# Substitutions in an antibody Fv against a Nostocales toxin-antitoxin protein

A glutamine on a target helix lay where both antibody chains met, touched by a methionine from one and by a histidine, a leucine and a tyrosine from the other. The target was a Nostocales protein annotated as the cytotoxic translational repressor of a toxin-antitoxin stability system.

Target sequence: MSYQVQVLSTAVQQIERLNSQVQQQVMKKLEDLASNPIPEGARNLAVGENLYLVVINEYRIVYHIQEQDLLITVTKVAHSQDY

Starting Fv: VH: EVQLQESGPSLVKPSQTLSLTCSVTGDTSTAIRWSWIRKFPGNKLEYMGYIIYDGSTDYHPSLKSRISITRDTSKNQHYLQLSSVTTEDTATYYCANLMTFYWGEGTLVTVSA VL: DIVLTQSPATLSVTPGDSVSLSCRASQSVSDLLHWYQQKSHESPRLLIKYATTLQSGIPSRFSGSGSGTDFTLSINSVETEDFGMYFCQQGYSDLLTFGGGTKLEIK

Modelled complex:
Amino acid sequence: MSYQVQVLSTAVQQIERLNSQVQQQVMKKLEDLASNPIPEGARNLAVGENLYLVVINEYRIVYHIQEQDLLITVTKVAHSQDY
Amino acid sequence: EVQLQESGPSLVKPSQTLSLTCSVTGDTSTAIRWSWIRKFPGNKLEYMGYIIYDGSTDYHPSLKSRISITRDTSKNQHYLQLSSVTTEDTATYYCANLMTFYWGEGTLVTVSA
Amino acid sequence: DIVLTQSPATLSVTPGDSVSLSCRASQSVSDLLHWYQQKSHESPRLLIKYATTLQSGIPSRFSGSGSGTDFTLSINSVETEDFGMYFCQQGYSDLLTFGGGTKLEIK
């Protein structure tokens, strides 16, 4: 079972500004979410709204899961200090 | 799915400006950094630079004085200009997104008098 | 600049042989090393991403290993369609670089 991952334009802009190392690590994490939407370490930020957070390299990726549509929407990518 | 297609003149005279267009079609919801790469005769690949959403660019140091990458988001296009070309700029030019691993088909540009 | 050194420059084999292609980075690139195949008049085809991850649609005879500075692309039982150029590419630095390539040719 594989989810489609889409990234909101504001999150795309946040990813584009990352250095290449962090940007590629983020992209790899997003690919992993497609097959495992709630990995070990993911935090549910709003019960009932399917809003989750995962951490990579001191950055936080916030995303929404729509199980019926097999859709993940990435809404924010920000440094943990700026969150 | 994303498709990239290069277009522009295949023959450019020395000292002129090489100008190419990359047209992007398909699902651009994960479009991250748009890059230009060239492959020289002899199979050497060189990353030339990229542009991001706000127009900011980063260029290979050897090309900084001659290169310009720009974009038109309303057309889903980005552009390469390389000024003052010599025969050593003869190469196949690709547009690509190296974060999502999409490549254009490439276009050969020959610099010759 | 991160220099990627590929060896050997040319590898001559018979179909059915198993081979390994080397890529060595001048400094650590973590696992941000990708492998491409390129045949004449084609764009590069991604084989392995992030050192070890097989790209969808690529035959399982291809595999990648390594991290840091030493990376290997392995082809188990080479088929005639596998002859061509192979390149590694690092995504660690903002100045992305490619290796010089290994030509895989028929013996």
């Amino acid at each position: 079972m594989s989810y489609q991952v889409q990234v909101l334009s504001t999150a795309v802009q946040q990813i584009e500004r990352l250095n290449s190392q962090v940007q590629q690590q983020v992209m790899k994490k997003l690919e992993d979410l497609a097959s495992n939407p709630i990995p070990e370490g993911a935090r549910n930020l709003a019960v009932g709204e399917n809003l989750y957070l995962v951490v990579i390299n001191e950055y936080r990726i916030v995303y929404h899961i729509q199980e019926q549509d097999l859709l993940i929407t990435v809404t924010k990518v920000a440094h943990s200090q700026d969150y | 799915e994303v498709q990239l297609q290069e277009s522009g003149p295949s023959l450019v005279k020395p000292s002129q400006t090489l100008s190419l267009t990359c047209s992007v079609t398909g699902d651009t919801s994960t479009a991250i950094r748009w890059s230009w790469i060239r492959k020289f005769p002899g199979n050497k690949l060189e990353y030339m630079g990229y542009i991001i959403y706000d127009g900011s660019t980063d260029y290979h140091p050897s090309l900084k004085s001659r290169i310009s990458i720009t974009r038109d988001t309303s057309k889903n296009q980005h552009y390469l200009q390389l000024s003052s070309v010599t025969t050593e700029d003869t190469a196949t030019y690709y547009c690509a997104n190296l974060m999502t691993f999409y490549w254009g088909e490439g276009t050969l540009v020959t610099v010759s008098a | 600049d991160i220099v990627l050194t590929q060896s050997p420059a040319t590898l001559s084999v018979t179909p059915g042989d198993s081979v390994s292609l080397s890529c060595r980075a001048s400094q650590s690139v973590s696992d941000l090393l990708h492998w491409y195949q390129q045949k004449s008049h084609e764009s590069p085809r991604l084989l392995i991403k992030y050192a070890t991850t097989l790209q969808s649609g690529i035959p399982s005879r291809f595999s990648g290993s390594g991290s840091g500075t030493d990376f290997t692309l392995s082809i188990n039982s080479v088929e005639t369609e596998d002859f061509g150029m192979y390149f590694c590419q690092q995504g660690y630095s903002d100045l992305l670089t490619f290796g010089g390539g290994t030509k895989l040719e028929i013996k």

All structures were predicted, and effects on binding were computed from them, not measured. HC and LC mark the antibody's heavy and light chains, each numbered sequentially; unmarked residues, such as that glutamine, Q24, belong to the target. Each trial modified the template, meaning the best design so far, and was compared with it.

## Trial 1: LC K49→S, D94→Y

Framework residue LC K49 formed a salt bridge with E31, while LC D94 lay against N19 and hydrogen-bonded to S20. Replacing both greatly reduced predicted binding. The serine hardly reached E31, the tyrosine packed without the aspartate's hydrogen bonds, and HC R33 lost its contacts. New hydrogen bonds elsewhere apparently could not compensate.

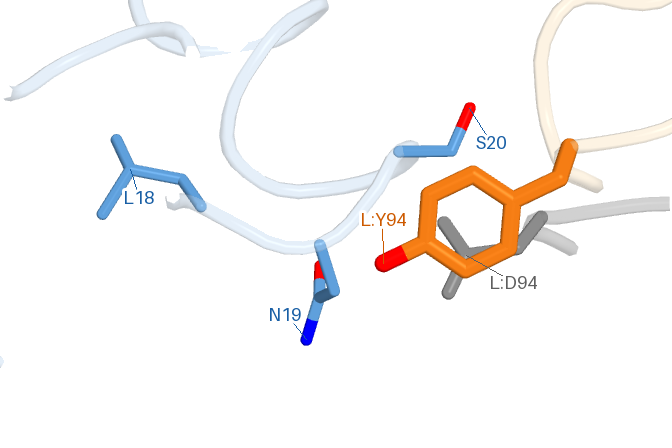
LC D94→Y near L18, N19 and S20, with the old side chain gray, the new one orange and target residues blue. Each close-up shows one of several predicted models, with close polar atoms joined by dashes; the text counts only contacts that most of the models share.

## Trial 2: HC I32→V; LC Y50→E

HC I32 in CDR-H1 rested on V12, I15, E16, Q23 and M27, and LC Y50 in CDR-L2 on Q24 and K28. The pair was predicted to be strongly deleterious. No reliable complex emerged, so the two losses of packing surface could not be assessed separately.

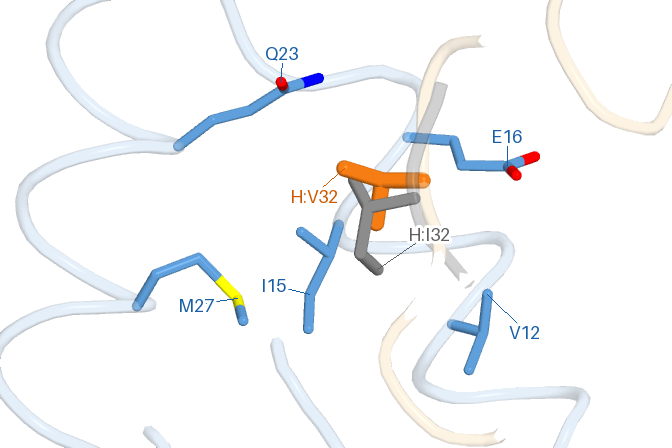
HC I32→V with V12, I15, E16, Q23 and M27.

## Trial 3: HC I52→F, D54→S

In CDR-H2, HC I52 packed against E16 and HC D54 paired with R17. Predicted binding improved, and this became the template. The phenylalanine reached Q23 as well as E16, while the serine traded the salt bridge for hydrogen bonds to E16. Removing a negative charge near that glutamate may have helped. HC S29 also gained a backbone hydrogen bond with strand residue V7.

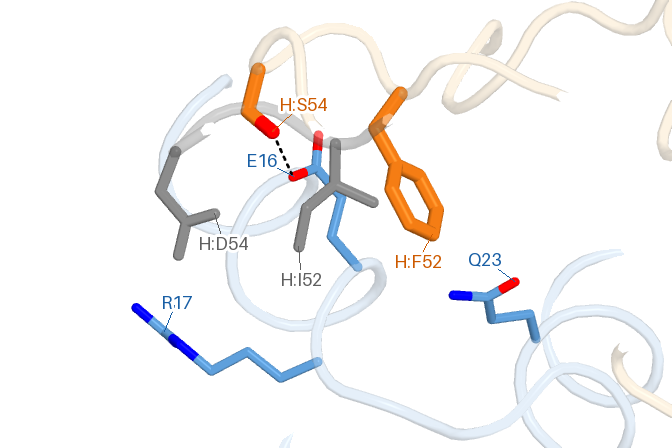
HC I52→F and D54→S with E16, R17 and Q23.

## Trial 4: HC S29→D, F52→L, S54→A; LC H34→F

HC S29 bound the V5–V7 strand, HC F52 spanned E16 and Q23, and HC S54 and LC H34 hydrogen-bonded to E16 and Q24, respectively. Predicted binding fell sharply. The aspartate only brushed the strand, the leucine missed Q23, and neither alanine nor phenylalanine could supply a side-chain hydrogen bond. Any of these losses could have mattered.

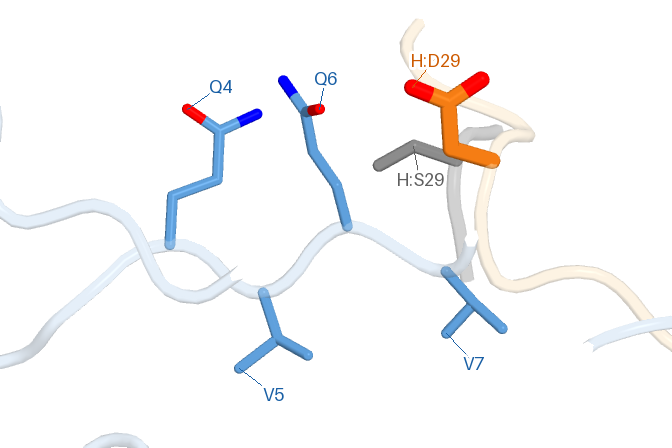
HC S29→D beside Q4, V5, Q6 and V7.

## Trial 5: HC Y53→H; LC L32→I, Y50→K, G91→N

LC L32 packed against Q21 and Q24, and LC Y50 against K28; HC Y53 and LC G91 only grazed the target. Together the substitutions were predicted to be highly deleterious, leaving no trustworthy binding geometry. A lysine facing K28 might have been repelled, but that was not tested alone.

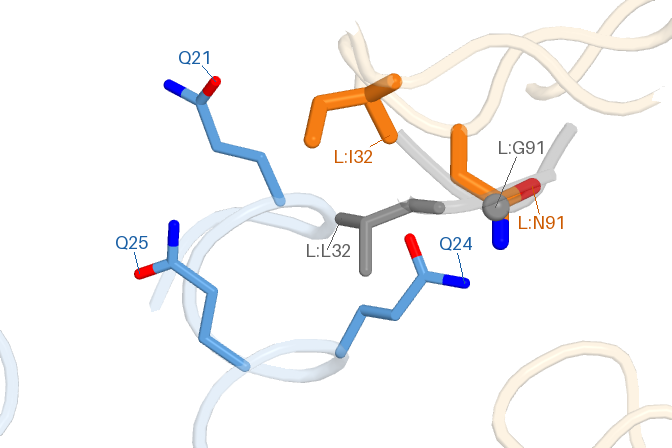
LC G91→N and L32→I with Q21, Q24 and Q25.

## Trial 6: HC T30→S; LC L32→P, G91→P, S93→T

HC T30 leaned on V5 and LC L32 on Q21 and Q24, while LC G91 and LC S93 skimmed S20. The result was a large reduction in predicted binding. LC P91 gained contacts with S20 and Q24, but LC P32 disengaged and HC S30 scarcely touched the target. The prolines may also have constrained their loops unfavorably.

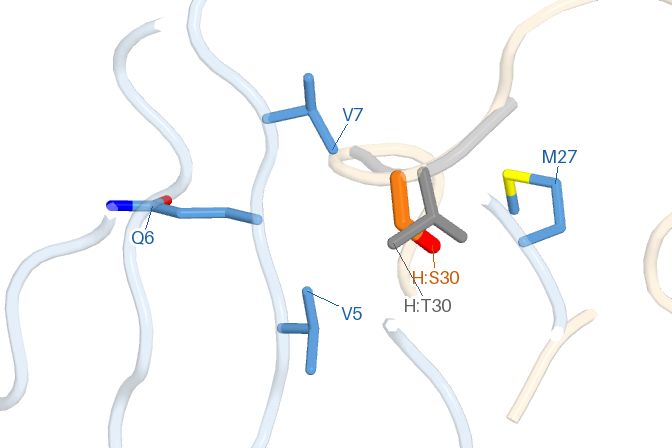
HC T30→S with V5, Q6, V7 and M27.

## Trial 7: HC L98→H; LC K49→T

HC L98 lay at the edge of Q24, and LC K49 still paired with E31. Predicted binding was much reduced. The histidine remained peripheral, whereas the threonine lost the target altogether. As in trial 1, a short, neutral side chain could not replace the lysine's salt bridge, a plausible shared cause.

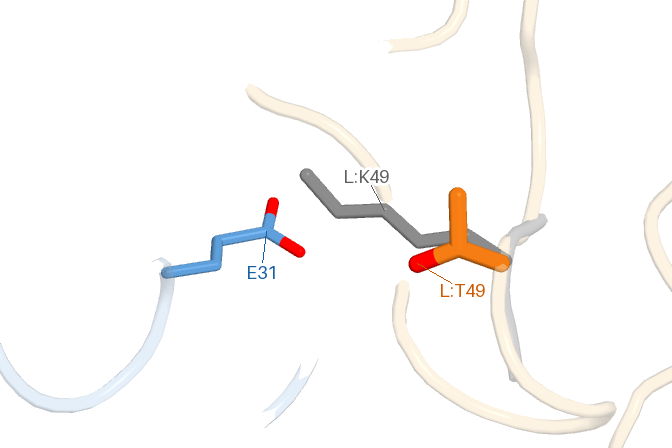
LC K49→T opposite E31.

## Trial 8: HC T30→R; LC Y50→R, G91→Y

HC T30 contacted V5, LC Y50 contacted K28, and LC G91 sat lightly by S20, Q21 and Q24. This combination was predicted to be severely deleterious, and the Fv could not be placed with confidence. That had now happened with every charged replacement of LC Y50, suggesting a preference for the neutral ring, although other substitutions always accompanied them.

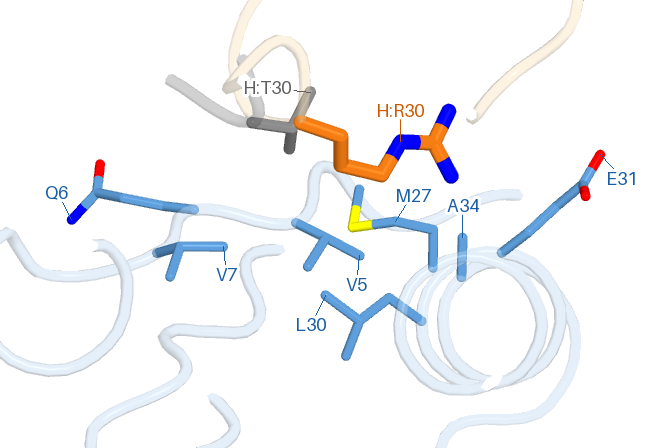
HC T30→R with V5, Q6, V7, M27, L30, E31 and A34.

## Trial 9: HC M99→L; LC Y92→V, L96→A

HC M99 in CDR-H3 covered Q23, Q24 and M27. In CDR-L3, LC Y92 packed against and hydrogen-bonded to Q21, while LC L96 made no lasting contact. The set was predicted to be beneficial and was carried forward. The leucine kept the methionine's partners, the valine retained only packing on Q21, and the alanine stayed clear. These contacts did not explain the gain.

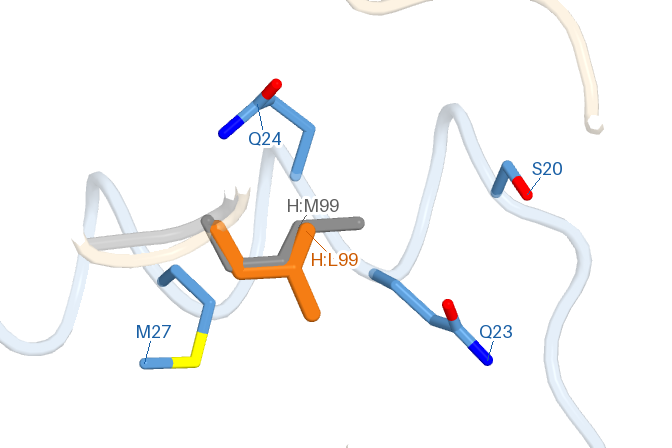
HC M99→L with S20, Q23, Q24 and M27.

## Trial 10: HC S29→T, Y53→N, S54→K; LC L32→W

HC S29 held Q6 and V7, HC Y53 and HC S54 hydrogen-bonded to E16, and LC L32 lay on Q21 and Q24. Predicted binding dropped steeply. With no dependable model of the complex, the cause remained open; three separate parts of the interface had been altered at once.

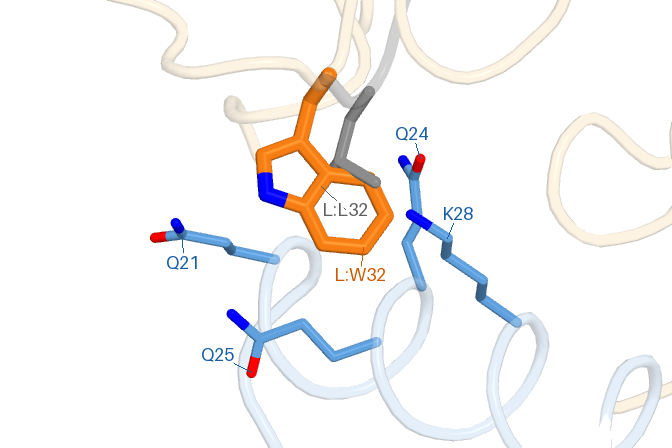
LC L32→W with Q21, Q24, Q25 and K28.

## Trial 11: HC D27→A; LC G91→Y, V92→Q, S93→G

HC D27 hydrogen-bonded to Q4, LC V92 packed on Q21, and LC G91 and LC S93 made glancing contacts around S20. The substitutions were predicted to be strongly deleterious. The tyrosine engaged S20 and Q24, but the Q4 bond vanished, LC Y50 stopped packing on Q24 and HC F52 left Q23. The added ring may have displaced better contacts.

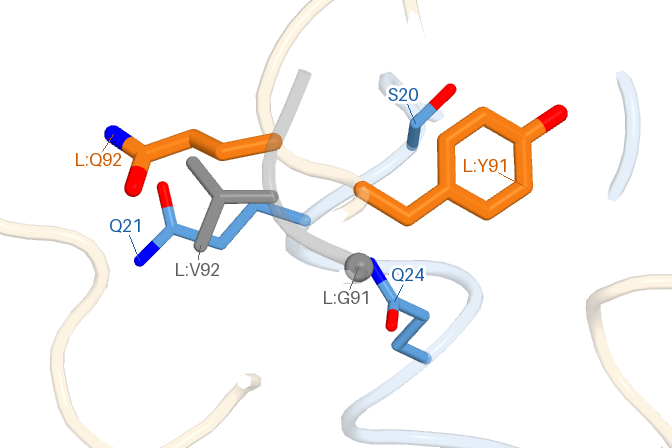
LC G91→Y and V92→Q with S20, Q21 and Q24.

## Trial 12: HC R33→G, S54→N, L98→T

HC R33 hydrogen-bonded to S20 and Q23, HC S54 bonded to E16, and HC L98 bordered Q24. A large loss of predicted binding followed, and the Fv shifted on the target. The glycine touched nothing consistently, and the asparagine kept only the backbone bond to E16. Those polar side-chain contacts had probably helped orient the antibody.

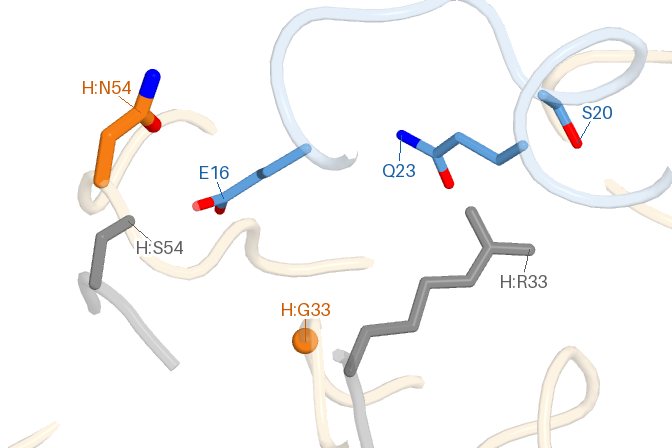
HC S54→N and R33→G with E16, S20 and Q23.

## Trial 13: HC Y53→L, S54→T; LC L32→F

HC Y53 and HC S54 both bonded to E16 through their backbones, and LC L32 covered Q21 and Q24. Predicted binding was greatly reduced. The new side chains reached V12, Q13 and Q25, respectively, yet both backbone bonds disappeared, as did LC Y50's packing on Q24. Extra packing seemingly did not offset the disturbance.

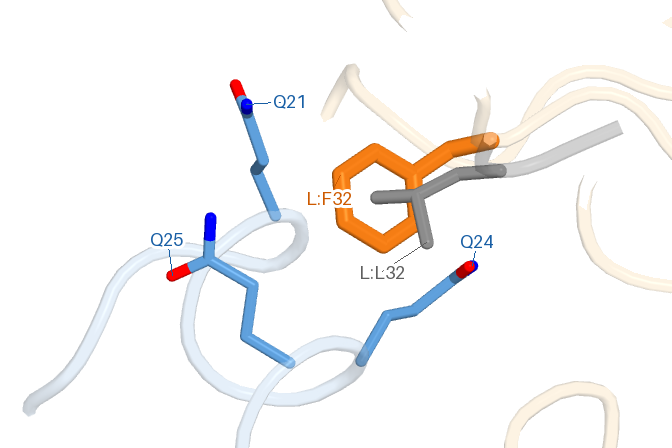
LC L32→F with Q21, Q24 and Q25.

## Trial 14: HC I32→V, S56→N; LC D94→Q, A96→F

HC I32 packed on V12 and I15, and LC D94 hydrogen-bonded to S20; HC S56 and LC A96 had no persistent partners. Predicted binding was improved, making this the template. The valine settled on I15 and M27, and the asparagine just reached E16. The glutamine formed backbone-mediated bonds with S20, against which the phenylalanine packed. HC L99 and LC Y50 gained hydrogen bonds to Q24.

Closer enclosure of S20 and Q24 may explain the gain, though no substitution was isolated. HC I32→V had also appeared in trial 2, a reminder that a combination's outcome need not apply to each member.

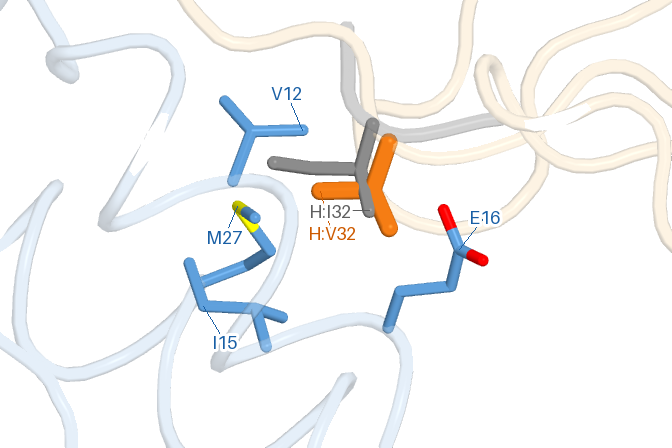
HC I32→V with V12, I15, E16 and M27.

## Trial 15: HC Y50→S, L98→R

HC Y50 and HC L98 had only marginal contact with S20 and Q24, respectively. Changing them was predicted to be highly deleterious. The arginine formed a salt bridge with E31, but the serine lost contact, HC R33 released S20 and Q23, and HC F52 left Q23. The new ion pair apparently did not make up for these central contacts.

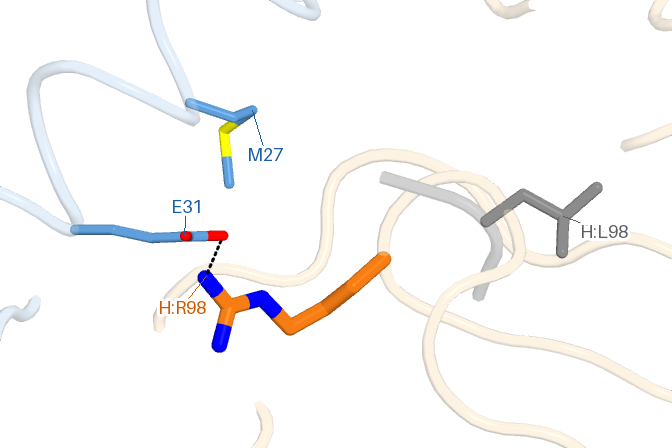
HC L98→R with M27 and E31, the old binder overlaid on the new pose.

## The final design

The best design came from trial 14, with a confidently modelled interface and much better predicted binding than the start. It carried HC I32→V, I52→F, D54→S, S56→N and M99→L, and LC Y92→V, D94→Q and L96→F (by way of alanine).

Final Fv: VH: EVQLQESGPSLVKPSQTLSLTCSVTGDTSTAVRWSWIRKFPGNKLEYMGYIFYSGNTDYHPSLKSRISITRDTSKNQHYLQLSSVTTEDTATYYCANLLTFYWGEGTLVTVSA VL: DIVLTQSPATLSVTPGDSVSLSCRASQSVSDLLHWYQQKSHESPRLLIKYATTLQSGIPSRFSGSGSGTDFTLSINSVETEDFGMYFCQQGVSQLFTFGGGTKLEIK

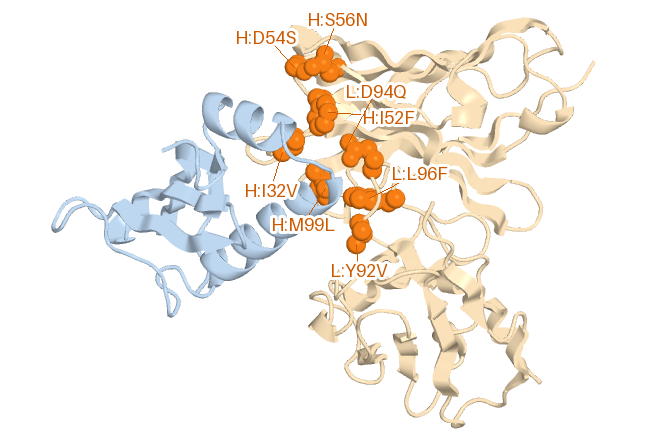
The final complex, with the target pale blue, the binder pale orange and side chains differing from the start as orange spheres.

## What this target wants from a binder

The predictions favored surrounding S20, Q23 and Q24 with both hydrogen bonds and packing. HC R33, LC H34 and LC Q94 supplied polar contacts, HC F52, LC Y50 and LC F96 aromatic surfaces, and HC L99, LC L32 and LC V92 aliphatic ones.

Around this center, they favored a small hydrophobic residue at HC 32 for I15 and M27, serine at HC 54 for E16, and serine at HC 29 pairing its backbone with V7. Complementary charges completed the interface, with LC K49 facing E31 and LC D31, which was never varied, facing K28.

They disfavored designs that shortened LC K49 or HC R33, put a charge at LC 50, or replaced LC L32 or LC G91. Because substitutions always came in groups, these preferences remained inferences, but new contacts were generally a poor predicted trade when HC R33 or HC F52 lost hold of the target.